# Reshaping a nanobody against archaeal elongation factor 1-beta

The target is archaeal elongation factor 1-beta: MARVIVTLKVMPSDPSVDLDKISKEAEKIISDFEGTIMENTKQPIGFGLVALHIKFNMDENKGSTDPIEDLIKQAEGVESVEVIAISRAFG

The starting nanobody (VHH) is: EVQLLESGGGLVQAGDSLRLSCAASGRISSTYIIGWFRQAPGKEREFVAAIMRKTGYTYYADSVKGRFTISRDNAKNTVYLQMNSLKPEDTAIYYCAALALVRSPNGYPAGQTIYWGQGTQVTVSS

The predicted pose of the binder on its target:
């Protein structure tokens, strides 16, 4: 059985955004696509900004992560969403 | 890689204005933020102002709000810092900085880094 492990970096639009709200919305979107959250951390990135790094896994046969990225990108206060790591988990 | 070239520093009197420029070149599309930091003698480097590349959103350290304005000219890949009502405590080396996504040889993003310019001295005499 093969799963993909994906790490997303979610960049805020400015330092005043509610990062906890963005975090919860992103996790719900991932779960709605049957992803399993492995890690969700706040990562200071300089310039007074903090990004979210969200690591999750999903069945490789459930298709692309593009819909997940697109939905998170539409959330209030999100500047960008990027895949910063992707790998396969061997069973 | 991103290269940053600052200009516009100098010696001025309190109350004067000065405009710094930061010309960016290289893999500019990978940058997320461009901005300015400064370091006064005997102090830690501190944030001054930033502009988000995509949205143009700007924000400032409290100590410079209302006096400094960051702006950009996307056609020239240049970011400006307009410094008005300068005070002696603004004396520092001013660094242009860019937060950029670093990619691995495989094409996947490998993280981020901050590229720094060489710095330009601003001295404000009383």
């Amino acid at each position: 059985m093969a799963r993909v492990i994906v790490t997303l970096k979610v960049m805020p639009s400015d330092p005043s955004v509610d990062l906890d709200k963005i975090s919860k919305e992103a996790e719900k979107i991932i779960s709605d696509f049957e992803g399993t959250i492995m890690e969700n951390t706040k990562q200071p990135i300089g310039f007074g900004l903090v990004a979210l790094h969200i690591k999750f896994n999903m069945d490789e046969n459930k298709g692309s992560t593009d819909p997940i990225e697109d939905l998170i990108k539409q959330a209030e206060g999100v500047e960008s969403v990027e895949v910063i790591a992707i790998s396969r988990a061997f069973g | 890689e991103v290269q940053l070239l600052e200009s516009g520093g100098g010696l001025v009197q309190a109350g004067d204005s000065l405009r710094l420029s930061c010309a960016a070149s290289g893999r500019i599309s990978s940058t997320y933020i461009i901005g300015w930091f400064r370091q006064a003698p005997g102090k830690e480097r501190e944030f001054v102002a930033a502009i988000m590349r995509k949205t143009g959103y700007t924000y400032y350290a409290d100590s410079v709000k209302g006096r400094f304005t960051i702006s950009r000219d996307n056609a020239k890949n240049t970011v400006y810092l307009q410094m008005n009502s300068l005070k002696p405590e603004d004396t520092a080396i001013y660094y242009c900085a860019a937060l950029a996504l670093v990619r691995s040889p495989n094409g996947y993003p490998a993280g981020q880094t901050i590229y720094w310019g060489q710095g330009t001295q601003v001295t404000v005499s009383s």

Numbering is sequential along each chain. The site spans target strands carrying Lys9, Met11, Ile45, Leu49 and Glu79, and loops carrying Asp14, Pro15 and Phe47. Target Phe47 nestles among the binder's framework and CDR side chains. The structures and binding effects described here come from a prediction model, so they are plausible estimates rather than measurements. Each mutant is built on and compared with the reference, the best design so far.

## 1. Y32M/A50L

Tyr32 in CDR1 rests on target Met11, and Ala50 in CDR2 on target Phe47. Replacing both is predicted to be severely damaging. No reliable pose emerges; lost aromatic packing or crowding by leucine could be responsible.

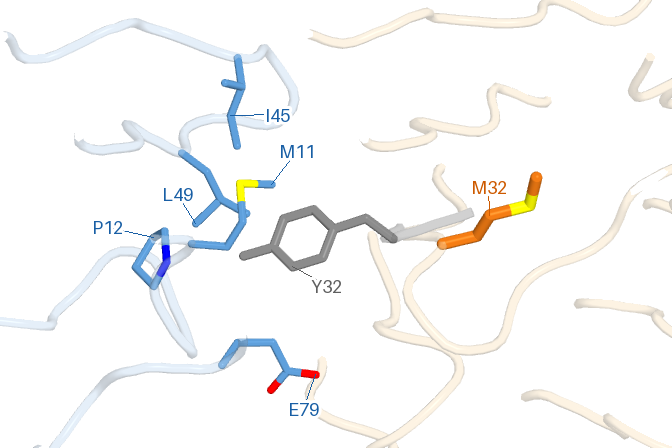
Y32M overlaid on the earlier pose, with the old side chain gray, the new one orange and target residues, including Met11, Pro12 and Glu79, blue. Throughout, dashed lines are the polar contacts of just the one model drawn; the text follows the consensus of the predictions, so the two can differ.

## 2. Y59T

Tyr59 in CDR2 contacts target Pro15 and hydrogen-bonds to the backbone of target Phe47. Threonine is predicted to be tolerated, but is not kept. It only grazes target Phe47 and Gly48, though a new salt bridge from binder Lys54 to target Glu79 may compensate.

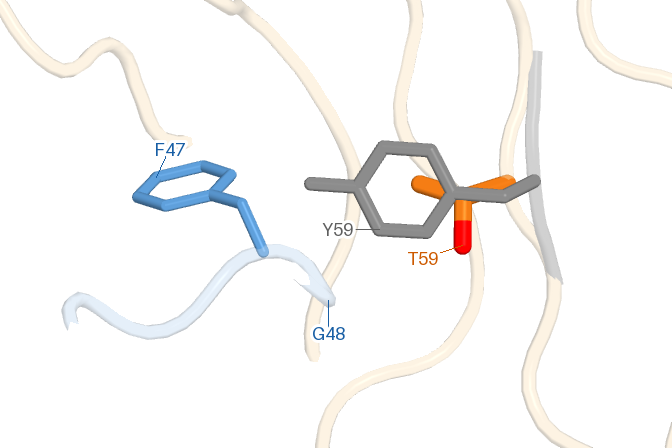
Y59T beside target Phe47 and Gly48.

## 3. L99W

Leu99 in CDR3 lies against target Ile45 and Phe47. With tryptophan, predicted affinity decreases sharply. The binder cannot be placed with confidence, perhaps because the indole is too large for this space.

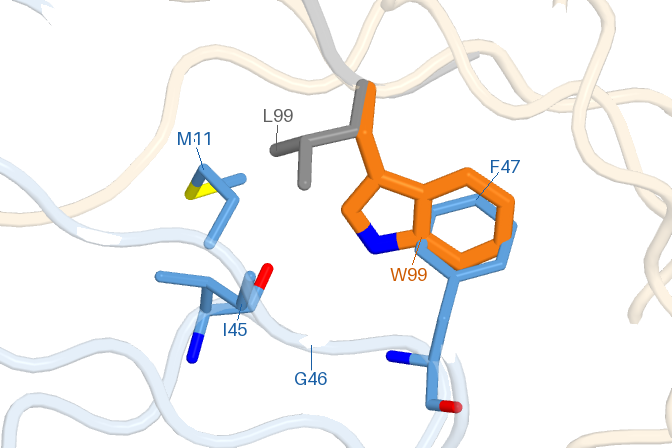
L99W overlaid on the earlier pose, near target Ile45 and Phe47.

## 4. Y57R

Tyr57 in CDR2 leans on target Asp14. Arginine is predicted to be advantageous and enters the reference. It contacts target Ser13 and forms a salt bridge with target Glu79, while binder Arg103 pairs with target Glu82. Positive charge probably suits this acidic surface.

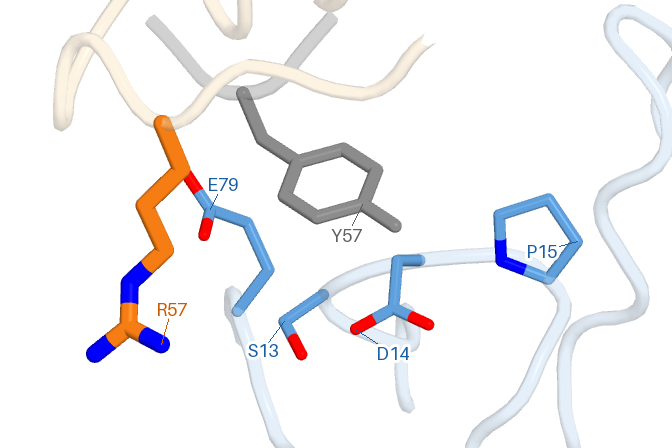
Y57R with target Ser13, Asp14, Pro15 and Glu79.

## 5. T55K

Thr55 in CDR2 now touches and hydrogen-bonds to target Glu79. Predicted affinity is essentially unchanged by lysine, so threonine stays. Lys55 retains contact with that glutamate and bonds to the backbone of target Lys73 and Val78, but loss of the binder's Arg103 salt bridge may cancel any gain.

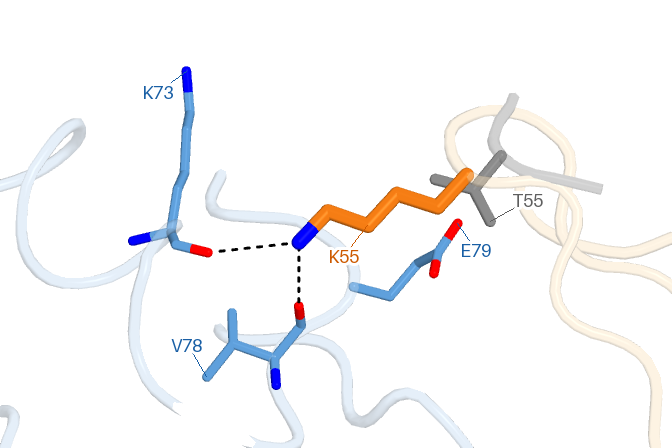
T55K with target Lys73, Val78 and Glu79.

## 6. M52F/Y108R

Met52 in CDR2 touches target Ser13 and Glu79, while Tyr108 in CDR3 has no consistent partner in this reference. The pair is predicted to stabilize the complex, and both are carried forward. In a shifted pose, Phe52 covers target Ser13, Asp14, Pro15 and Leu49, and Arg108 forms salt bridges with target Asp66 and Glu69 on a helix. Broader packing and charge pairing may both contribute.

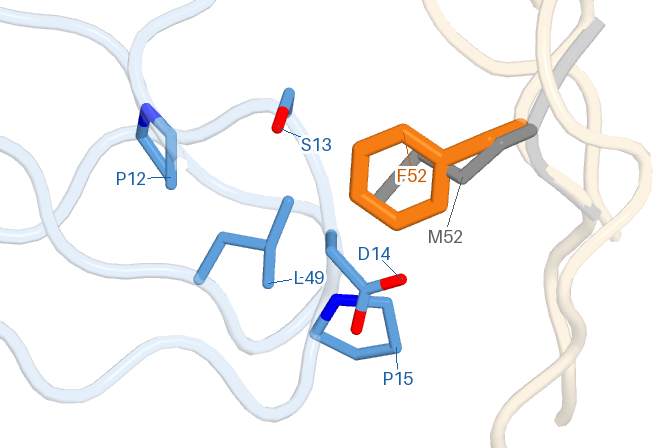
M52F against target Pro12 to Pro15 and Leu49.

## 7. Q112Y

Gln112 in CDR3 hydrogen-bonds to target Lys9. Tyrosine is predicted to be neutral and is not adopted. It packs against target Lys9, Ile45 and His53, hydrogen-bonding to the histidine. However, the pose moves and binder Tyr32 loses its bond to the target Pro12 backbone, possibly an even trade.

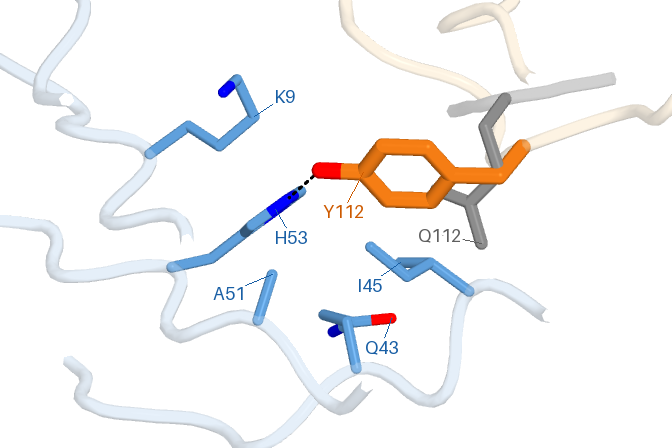
Q112Y among target Lys9, Ile45 and His53.

## 8. Q112F

The same glutamine, bonded to target Lys9, now becomes phenylalanine. This is predicted to destabilize the complex greatly, and no dependable pose results. Comparison with tyrosine suggests that a ring here needs a polar tip.

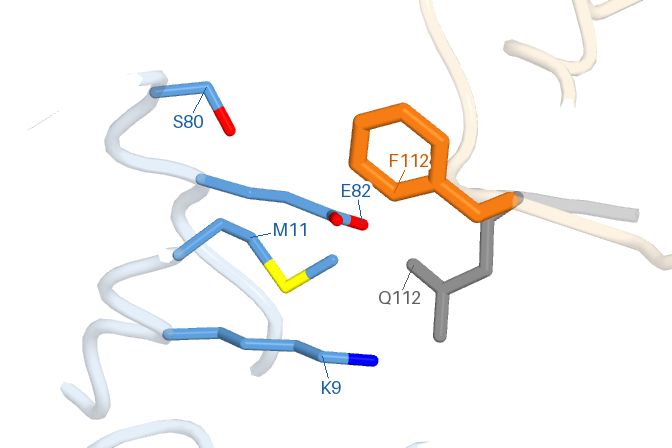
Q112F overlaid on the earlier pose, near target Lys9, Met11 and Glu82.

## 9. L101W/Q112L

Leu101 in CDR3 skims target Met11, Glu79 and Ser80, and Gln112 bonds to target Lys9. Together the substitutions are predicted to be tolerated, leaving the reference unchanged. Trp101 contacts target Lys9, Met11, Glu82 and Ile84, and Leu112 meets target Met11 and Ile45. The added packing may be offset as the binder shifts and sheds contacts with target Pro12 and Pro15.

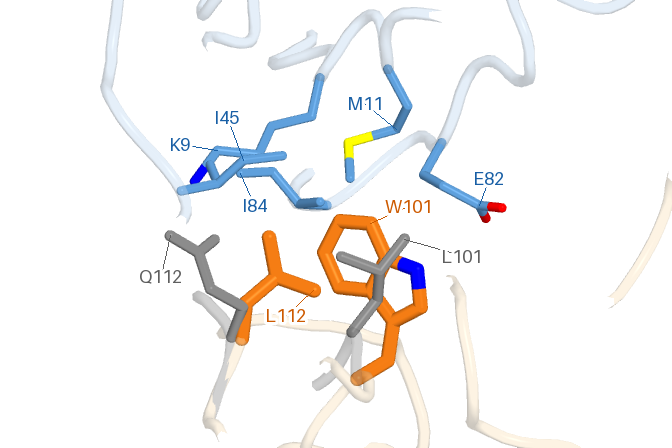
L101W/Q112L with target Lys9, Met11, Ile45, Glu82 and Ile84.

## 10. T58P

Thr58 in CDR2 only brushes target Pro15. With proline, predicted affinity increases substantially, making this the reference. Pro58 is just as peripheral, although binder Arg108 gains packing against target Asp66 and a salt bridge to target Asp70. Local contacts do not explain the gain; proline may steady a favorable CDR2 conformation.

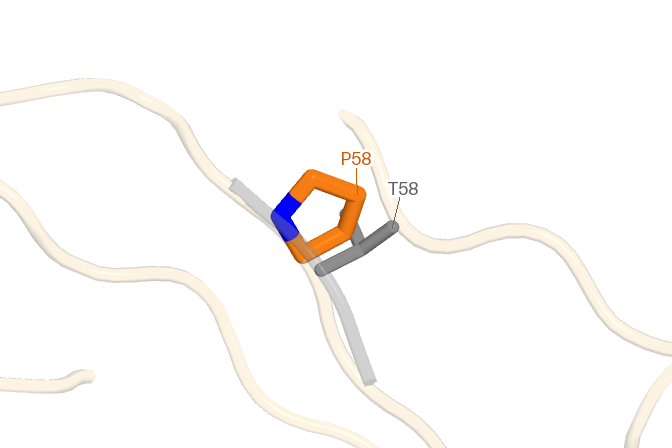
T58P, with no target residue near enough to draw.

## 11. T55S

Binder Thr55 now makes only glancing contact with target Ser13. Serine is predicted to be highly damaging. It hydrogen-bonds to target Glu79, but the pose changes and binder Tyr32 loses target Pro12 and Glu79. That rearrangement probably costs more than the new bond provides.

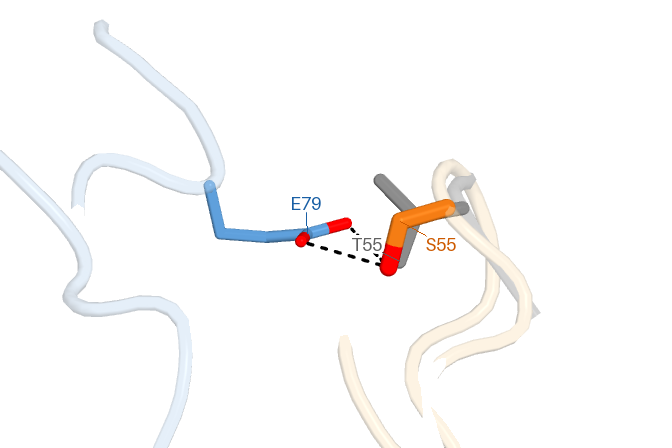
T55S beside target Glu79.

## 12. Y32Q/L99K

Binder Tyr32 contacts target Met11, Pro12 and Glu79 and bonds to the proline's backbone, while binder Leu99 touches target Phe47. Predicted affinity decreases steeply for this mutant. In the altered pose, Gln32 scarcely reaches target Glu82, and Lys99 lies along target Ile45 and Phe47, bonding to the isoleucine's backbone. Either losing the ring or placing charge in a hydrophobic patch could be costly.

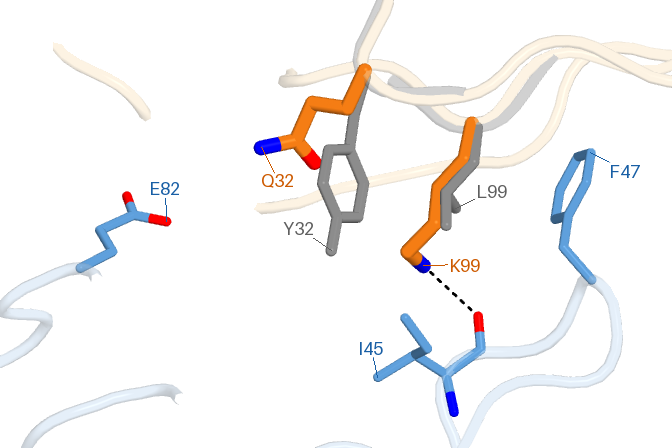
Y32Q/L99K with target Ile45, Phe47 and Glu82.

## 13. T55R/L99T

Binder Thr55 lightly touches target Ser13, and binder Leu99 sits against target Phe47. These substitutions are predicted to destabilize the complex severely. Without a trustworthy pose the cause is unclear, though threonine offers less hydrophobic surface than leucine, and arginine needs more room.

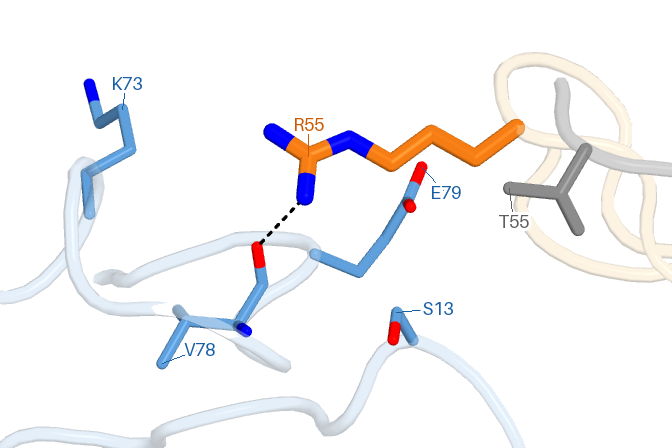
T55R with target Ser13, Lys73, Val78 and Glu79.

## 14. P109R

Pro109 in CDR3 rests on target Val81 and Glu82. Arginine is predicted to be very damaging. It merely grazes target Ile84, and the binder shifts, separating its Tyr32 from target Pro12. Proline's shape and rigidity probably matter more here than another positive charge.

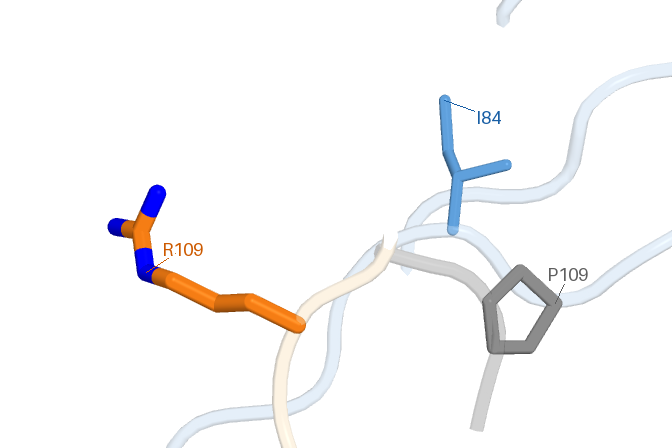
P109R beside target Ile84.

## 15. Y32F/A110T

Binder Tyr32 has its packing and backbone bond around target Pro12, whereas Ala110 in CDR3 hardly meets target Glu82. A large decrease in affinity is predicted. The pose moves, leaving Phe32 against target Glu82 and Thr110 without a regular partner. Loss of the tyrosine hydroxyl is a plausible cause, but A110T may contribute.

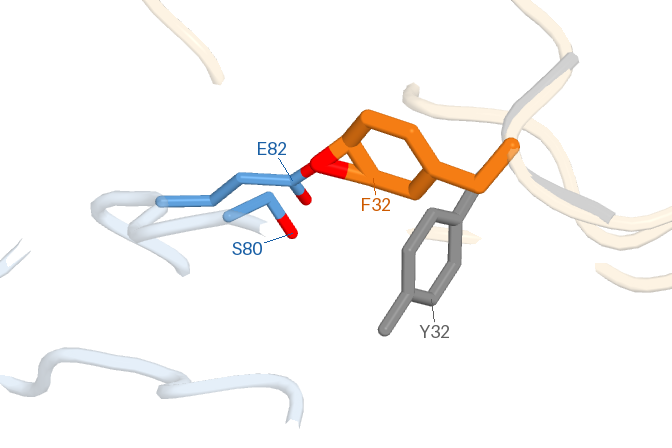
Y32F with target Ser80 and Glu82.

## 16. F52L

Binder Phe52 spans target Ser13, Asp14, Pro15 and Leu49. Leucine is predicted to be damaging. Of those partners it retains only the aspartate, suggesting that a broad ring covers this loop better.

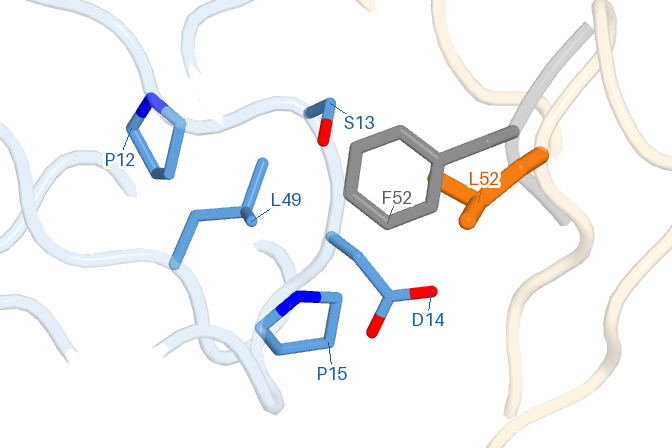
F52L near target Pro12 to Pro15 and Leu49.

## The final design and what the target wants

The best design carries M52F/Y57R/T58P/Y108R: EVQLLESGGGLVQAGDSLRLSCAASGRISSTYIIGWFRQAPGKEREFVAAIFRKTGRPYYADSVKGRFTISRDNAKNTVYLQMNSLKPEDTAIYYCAALALVRSPNGRPAGQTIYWGQGTQVTVSS

Its predicted affinity is far higher than at the start, and its interface is modelled with confidence.

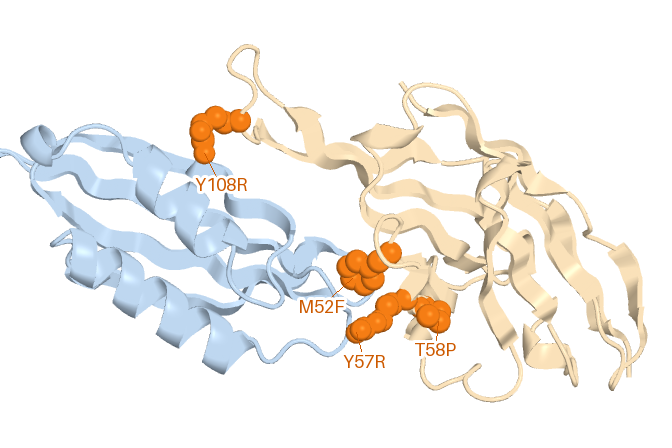
The final complex, with the target pale blue, the binder pale orange and M52F/Y57R/T58P/Y108R as orange spheres.

The predictions favor a hydrophobic cradle for target Phe47, built from binder Ile33, Phe37, Phe47, Tyr59, Ala97, Leu99 and Ile114. Beside it, they favor an aromatic ring at binder position 52 and a tyrosine at 32 that bonds to the target Pro12 backbone, although Tyr32 is never substituted alone.

Positive charge is favored where it reaches acidic partners. In the final model, binder Lys54 pairs with target Glu79, binder Arg57 now with target Asp14, and binder Arg108 with target Asp66, Glu69 and Asp70. Prolines are preferred at binder positions 58 and 109, perhaps for loop shape. There is some latitude at binder position 59, which accepts threonine, and at 112, which accepts tyrosine, or leucine alongside L101W.

The predictions argue against tryptophan at binder position 99, phenylalanine at 112, serine at 55, arginine at 109 and leucine at 52. Every mutant replacing binder Tyr32 or Leu99 fares much worse, and new contacts alone do not ensure higher predicted affinity when existing ones are displaced.